# Shaping a minibinder for an ATP-cone domain

The binder covers a mostly helical surface on an ATP-cone domain-containing protein from a Candidatus Saccharibacteria bacterium. Nonpolar side chains lie there among histidines and charged groups, with a loop region at one end.

Target sequence: MNEPHVLKRKTGQPEKFDALKLHSSIVAACLAVRAHDGEAHITAERVCRHVLDWLTTKSEVTSADIRRIAATHLSNYHSEAGYMYEHHSLMV

Starting binder, 63 residues: MSARYRFLLALLEIHKRFLEARKRAYEEEAERGELPDPEEAERFLRVMREMYEELKEEVEEAQ

The two are predicted to dock like this:
Amino acid sequence: MNEPHVLKRKTGQPEKFDALKLHSSIVAACLAVRAHDGEAHITAERVCRHVLDWLTTKSEVTSADIRRIAATHLSNYHSEAGYMYEHHSLMV
Amino acid sequence: MSARYRFLLALLEIHKRFLEARKRAYEEEAERGELPDPEEAERFLRVMREMYEELKEEVEEAQ
């Protein structure tokens, strides 16, 4: 199955968008803040759908843009999970 | 095939796998008399089925 192209912001070079990776990352963030696995899965699907809807309004995006939008929507469901998702790579 | 359609299909597959696994887990727990809250399990499955139908409808619209 083909994946959409996501461009690096500065260079315009394409990179692949991976819906499965995005979903998994959000589930992990929810579990890290002790959400139940069912809630984590429901939340991850809803956030992924929001990101996908947002992508239809854009001609070019970066992976950083996708991460930021995902974090925004996740924070609306679970503020702690949104913070964890947005900042976990910066804390390591 | 549109990028939206492909992504919605991926989400539908993830949802289907999780729903099927959770149904099996609940059924096994109920068979063992270990399902502590059958009403909660039923409510969760109802939410998951509703979300499945919404996602399936979006997939059909994106074709």

All structures and binding effects described here come from computation, and none has been measured. Each variant is compared with the baseline, the best design up to that point. Substitutions always refer to the binder.

## Around the target's Asp37, Gly38 and Ile42

What does R22K do in the binder's first helix?

Prediction: The variant ranks higher and becomes the baseline. Lys22 forms a salt bridge with the target's Asp37, just as Arg22 did. Elsewhere, the binder's Met51 leaves the target's Glu45, and its Glu54 stops pairing with the target's Arg49. These contacts do not explain the gain.

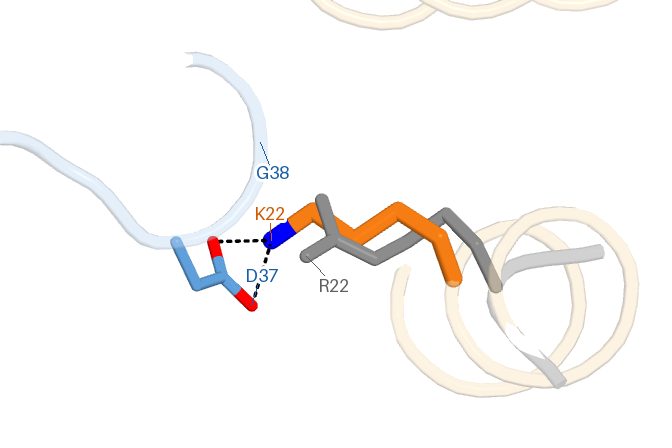
R22K beside the target's Asp37 and Gly38, with the old side chain gray, the new one orange and target residues blue. Dashes in these pictures mark polar contacts in a single prediction; the text goes by what most predictions agree on, which may be fewer bonds.

How does M51Y fare in the second helix?

Prediction: The modelled interaction gets much weaker. Met51 rests against the target's Ile42, but with tyrosine the binder cannot be placed reliably. A rigid ring may not fit where a flexible chain does.

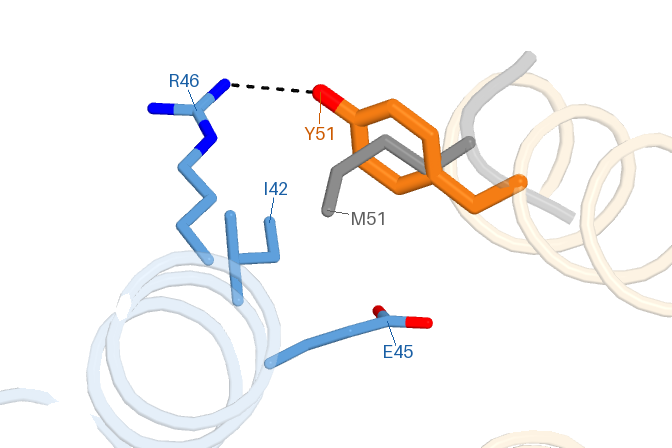
M51Y with the target's Ile42, Glu45 and Arg46.

What follows from F44T, earlier in that helix?

Prediction: The variant ranks far lower, and its position on the target is uncertain. Phe44 lies over the target's Gly38 and Ile42. Glycine has no side chain, so it leaves backbone exposed that a broad ring can cover, probably better than a small, polar threonine can.

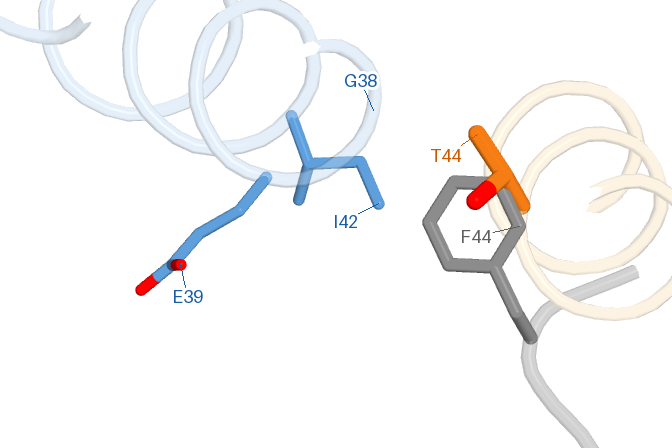
F44T with the target's Gly38, Glu39 and Ile42.

What happens with F18M/E58K, one substitution in each helix?

Prediction: By the model, this variant is far less likely to bind, and no dependable arrangement emerges. In the baseline, Phe18 covers the target's Asp37, Gly38 and His41, while Glu58 pairs with its Arg49 and sits near its Asp53. Methionine removes the ring, and lysine would put a positive charge by Arg49, though it might suit Asp53. Either substitution could be responsible.

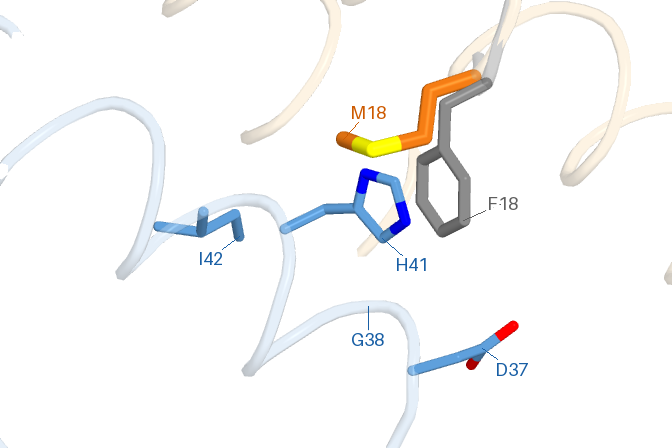
F18M, with the variant laid onto the baseline's pose, near the target's Asp37, Gly38, His41 and Ile42.

What is the effect of M48W?

Prediction: The predicted effect is strongly negative. Met48, in the second helix, touches the target's Ile42, whereas the tryptophan variant has no trustworthy placement. As at position 51, a bulky ring may crowd this spot.

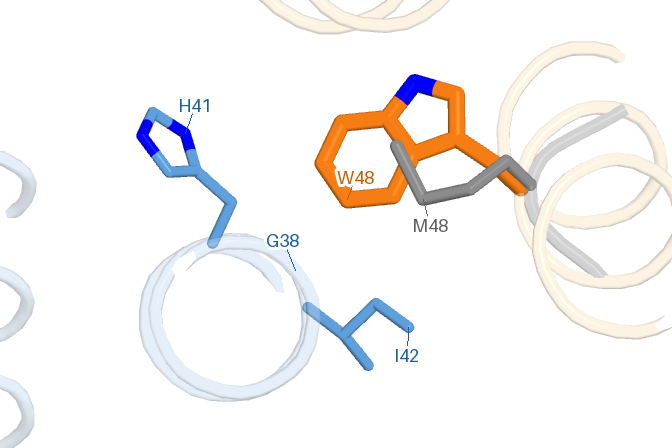
M48W, with the variant laid onto the baseline's pose, near the target's Gly38, His41 and Ile42.

## The loop end and the Gly38 patch

What does A3L change at the start of the first helix?

Prediction: It is expected to enhance affinity, and it joins R22K in the baseline. Ala3 reaches only the target's Glu3. Leucine keeps that contact and extends to the target's Pro4 and Leu55, plausibly burying more nonpolar surface.

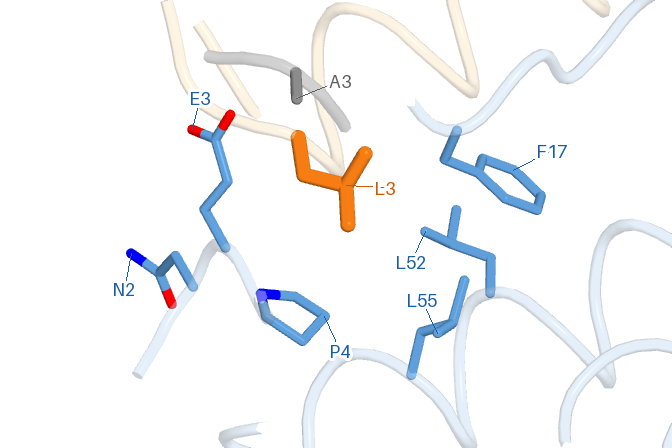
A3L among the target's Asn2, Glu3, Pro4, Phe17, Leu52 and Leu55.

How does F44M compare with the baseline?

Prediction: It ranks much lower. Met44 touches the target's Gly38 and Ile42, as Phe44 does. The binder's His15, Val47 and Met51 gain contacts with the target's His41, Ile42 and Glu45, respectively, while its Arg4 loses a salt bridge to the target's Asp53. These shifts do not clearly account for so large a drop. Together with F44T, the result suggests that the flat ring itself matters.

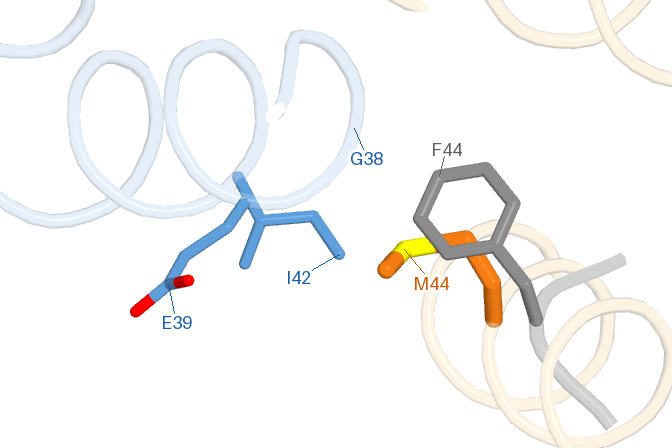
F44M with the target's Gly38, Glu39 and Ile42.

## The first helix, from the target's Phe17 to His41

What comes of F7V/A10T?

Prediction: The modelled interaction gets stronger, and both substitutions are carried forward. Val7 keeps the contacts Phe7 made with the target's Phe17, Ala19 and Leu52, but gives up Cys48. Where Ala10 only grazed the target's Ala19, Thr10 sits against both Ala19 and Leu20.

Nearby, the binder's Leu3 now reaches the target's Phe17, and its Arg6 lies along the target's Lys16 and hydrogen-bonds to the Phe17 backbone. The binder's Phe44 slips off the target's Ile42. Redistributing bulk may seat the helix better, but neither substitution can be credited alone.

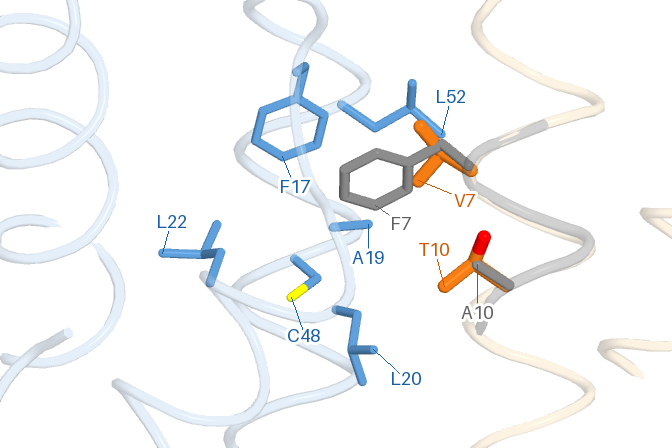
F7V/A10T with the target's Phe17, Ala19, Leu20, Leu22, Cys48 and Leu52.

Where does H15T rank?

Prediction: It ranks lower than the baseline. His15 both hydrogen-bonds to the target's Glu45 and lies against it. Thr15 hydrogen-bonds to Glu45 and His41 but loses that close packing, while the binder's Met48 gains contact with the target's His41. The added hydrogen bond apparently does not make up for the ring.

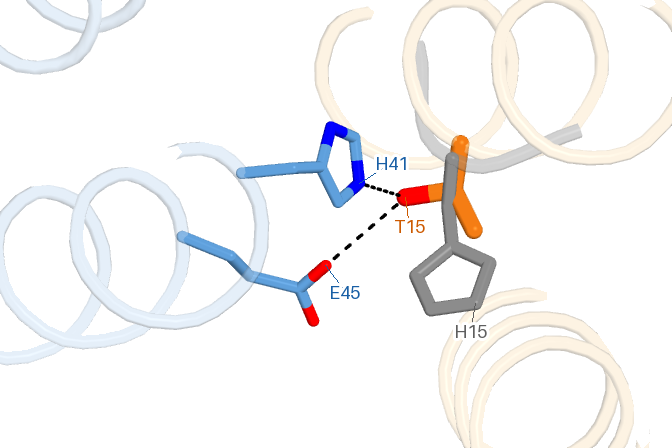
H15T with the target's His41 and Glu45.

What does L11W/I14Y do midway along the helix?

Prediction: A large reduction in affinity is expected, and the model cannot settle where the binder sits. Leu11 normally meets the target's Cys48, and Ile14 its Leu20 and His23. The larger rings may hold the helix off the surface, though their separate effects are unknown.

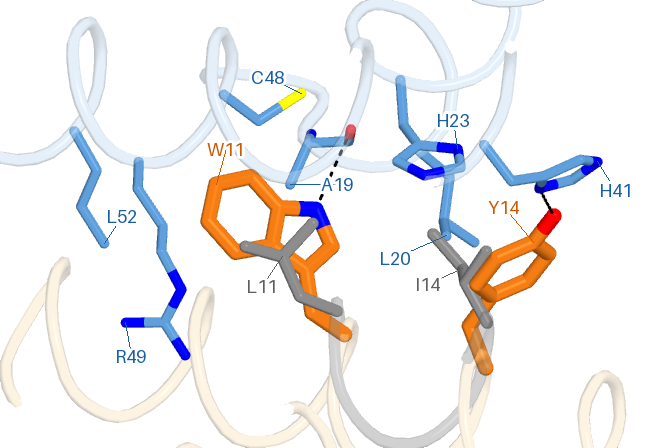
L11W/I14Y with the target's Ala19, Leu20, His23, His41, Cys48, Arg49 and Leu52.

## The Gly38 and His41 patch

How does F18E/F44H fare?

Prediction: The modelled interaction is far weaker. Glu18 keeps the target's His41 but leaves the Asp37 and Gly38 that Phe18 covered. His44 only brushes the target's Gly38 and Ile42, whereas Phe44 rested on Gly38. The binder's Arg6 also leaves the target's Lys16. Lost nonpolar cover and a negative charge near Asp37 could both contribute.

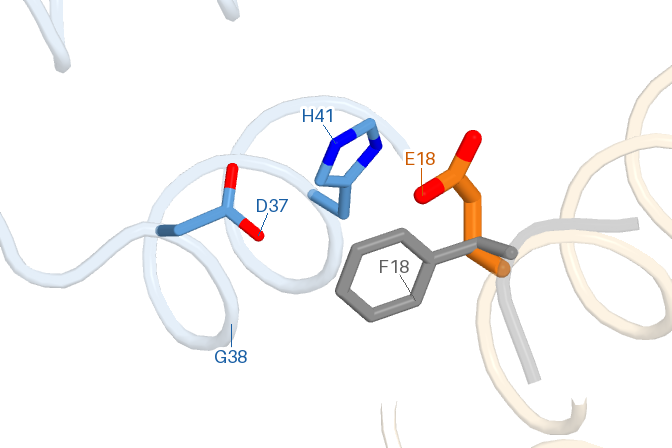
F18E with the target's Asp37, Gly38 and His41.

What does F18N do on its own?

Prediction: The predicted effect is negative. Asn18 touches and hydrogen-bonds to the target's His41, but uncovers Asp37 and Gly38. The target's Ile42 gains contact with the binder's Phe44 and loses it with Met48. This isolated substitution suggests that broad coverage is worth more here than a hydrogen bond.

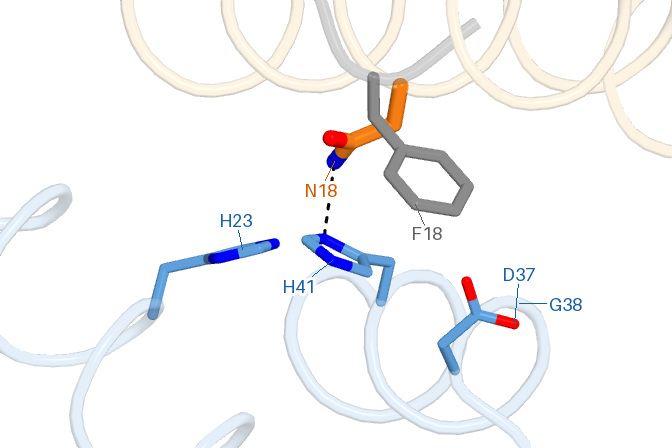
F18N with the target's His23, Asp37, Gly38 and His41.

## Along the first helix

What is the effect of L3V?

Prediction: The ranking is essentially unchanged, so Leu3 stays. In the present baseline, leucine touches the target's Glu3, Pro4, Phe17 and Leu52, while valine keeps only Glu3 and Pro4. The longer reach seems dispensable in this design.

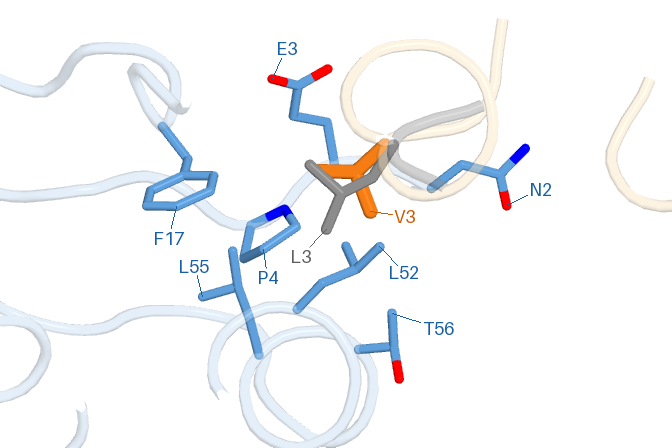
L3V among the target's Asn2, Glu3, Pro4, Phe17, Leu52, Leu55 and Thr56.

What happens with L11H?

Prediction: The variant is much less likely to bind, by the model. Leu11 sits against the target's Cys48, whereas His11 makes only glancing contact with Cys48 and Glu45. The binder's His15 gains a hydrogen bond to the target's His41, but its Arg6 and Leu8 leave the target's Lys16 and Leu52. A polar ring probably suits this spot less well than an aliphatic chain.

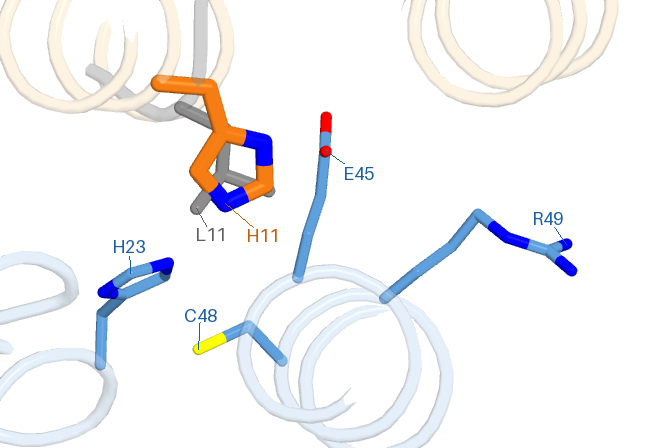
L11H with the target's His23, Glu45, Cys48 and Arg49.

What follows from M1R/F18D?

Prediction: The variant ranks far lower. Binder position 1, in a loop, has no lasting target contact as either methionine or arginine. Asp18 touches and hydrogen-bonds to the target's His41 but loses Asp37 and Gly38, while the binder's Phe44 regains the target's Ile42. The drop exceeds that of F18N, perhaps because Asp37 repels the new charge, although M1R cannot be excluded.

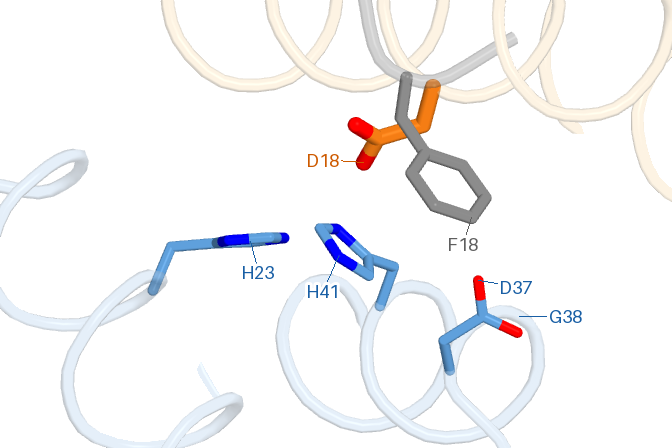
F18D with the target's His23, Asp37, Gly38 and His41.

How does I14V compare?

Prediction: The predicted effect is about neutral, and Ile14 is retained. Valine keeps the target's His23 but no longer reaches Leu20, and the binder's Thr10 loses the target's Ala19. This slight trimming appears to be tolerated.

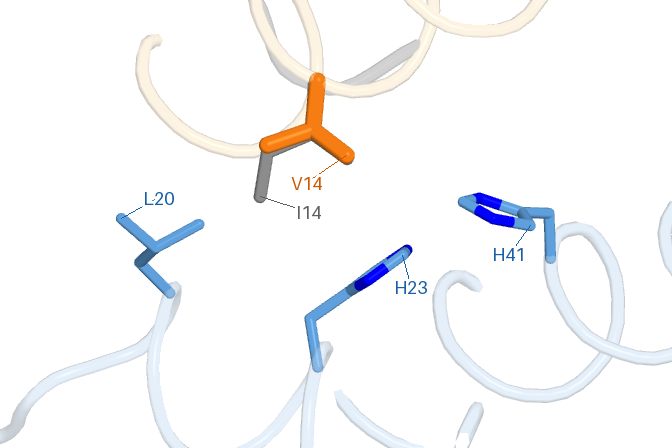
I14V with the target's Leu20, His23 and His41.

## What this surface favors

The best design carries A3L/F7V/A10T/R22K. It ranks far higher than the starting binder, and its interface is predicted with confidence.

Final binder: MSLRYRVLLTLLEIHKRFLEAKKRAYEEEAERGELPDPEEAERFLRVMREMYEELKEEVEEAQ

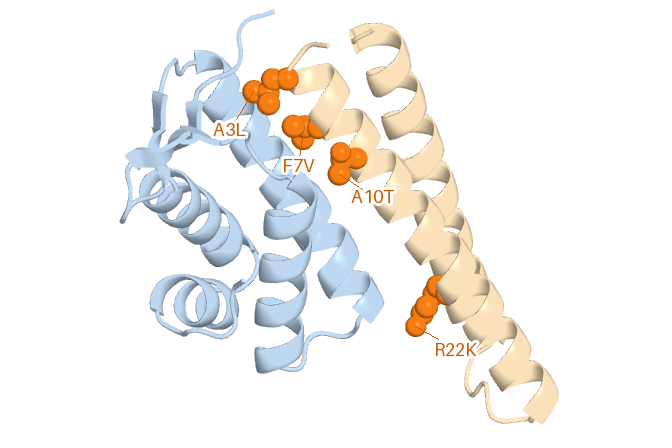
The final complex, with the target pale blue, the binder pale orange and side chains that differ from the start as orange spheres.

The predictions favor phenylalanine at binder positions 18 and 44, over the target's Gly38 patch, and leucine at 11 against its Cys48. They prefer methionine to the aromatics tried at 48 and 51 beside the target's Ile42, and histidine to threonine at 15 against its Glu45.

Leucine or valine serves at binder position 3, and isoleucine or valine at 14. Val7 and Thr10 are favored as a pair near the target's Ala19. Lys22 ranks above arginine opposite the target's Asp37, and Glu58 keeps a salt bridge to its Arg49, though that pairing is not tested alone.

The predictions argue against crowding the closely packed positions with large rings, against polar replacements at 11, 18 and 44, and against trading a well-seated ring for an extra hydrogen bond.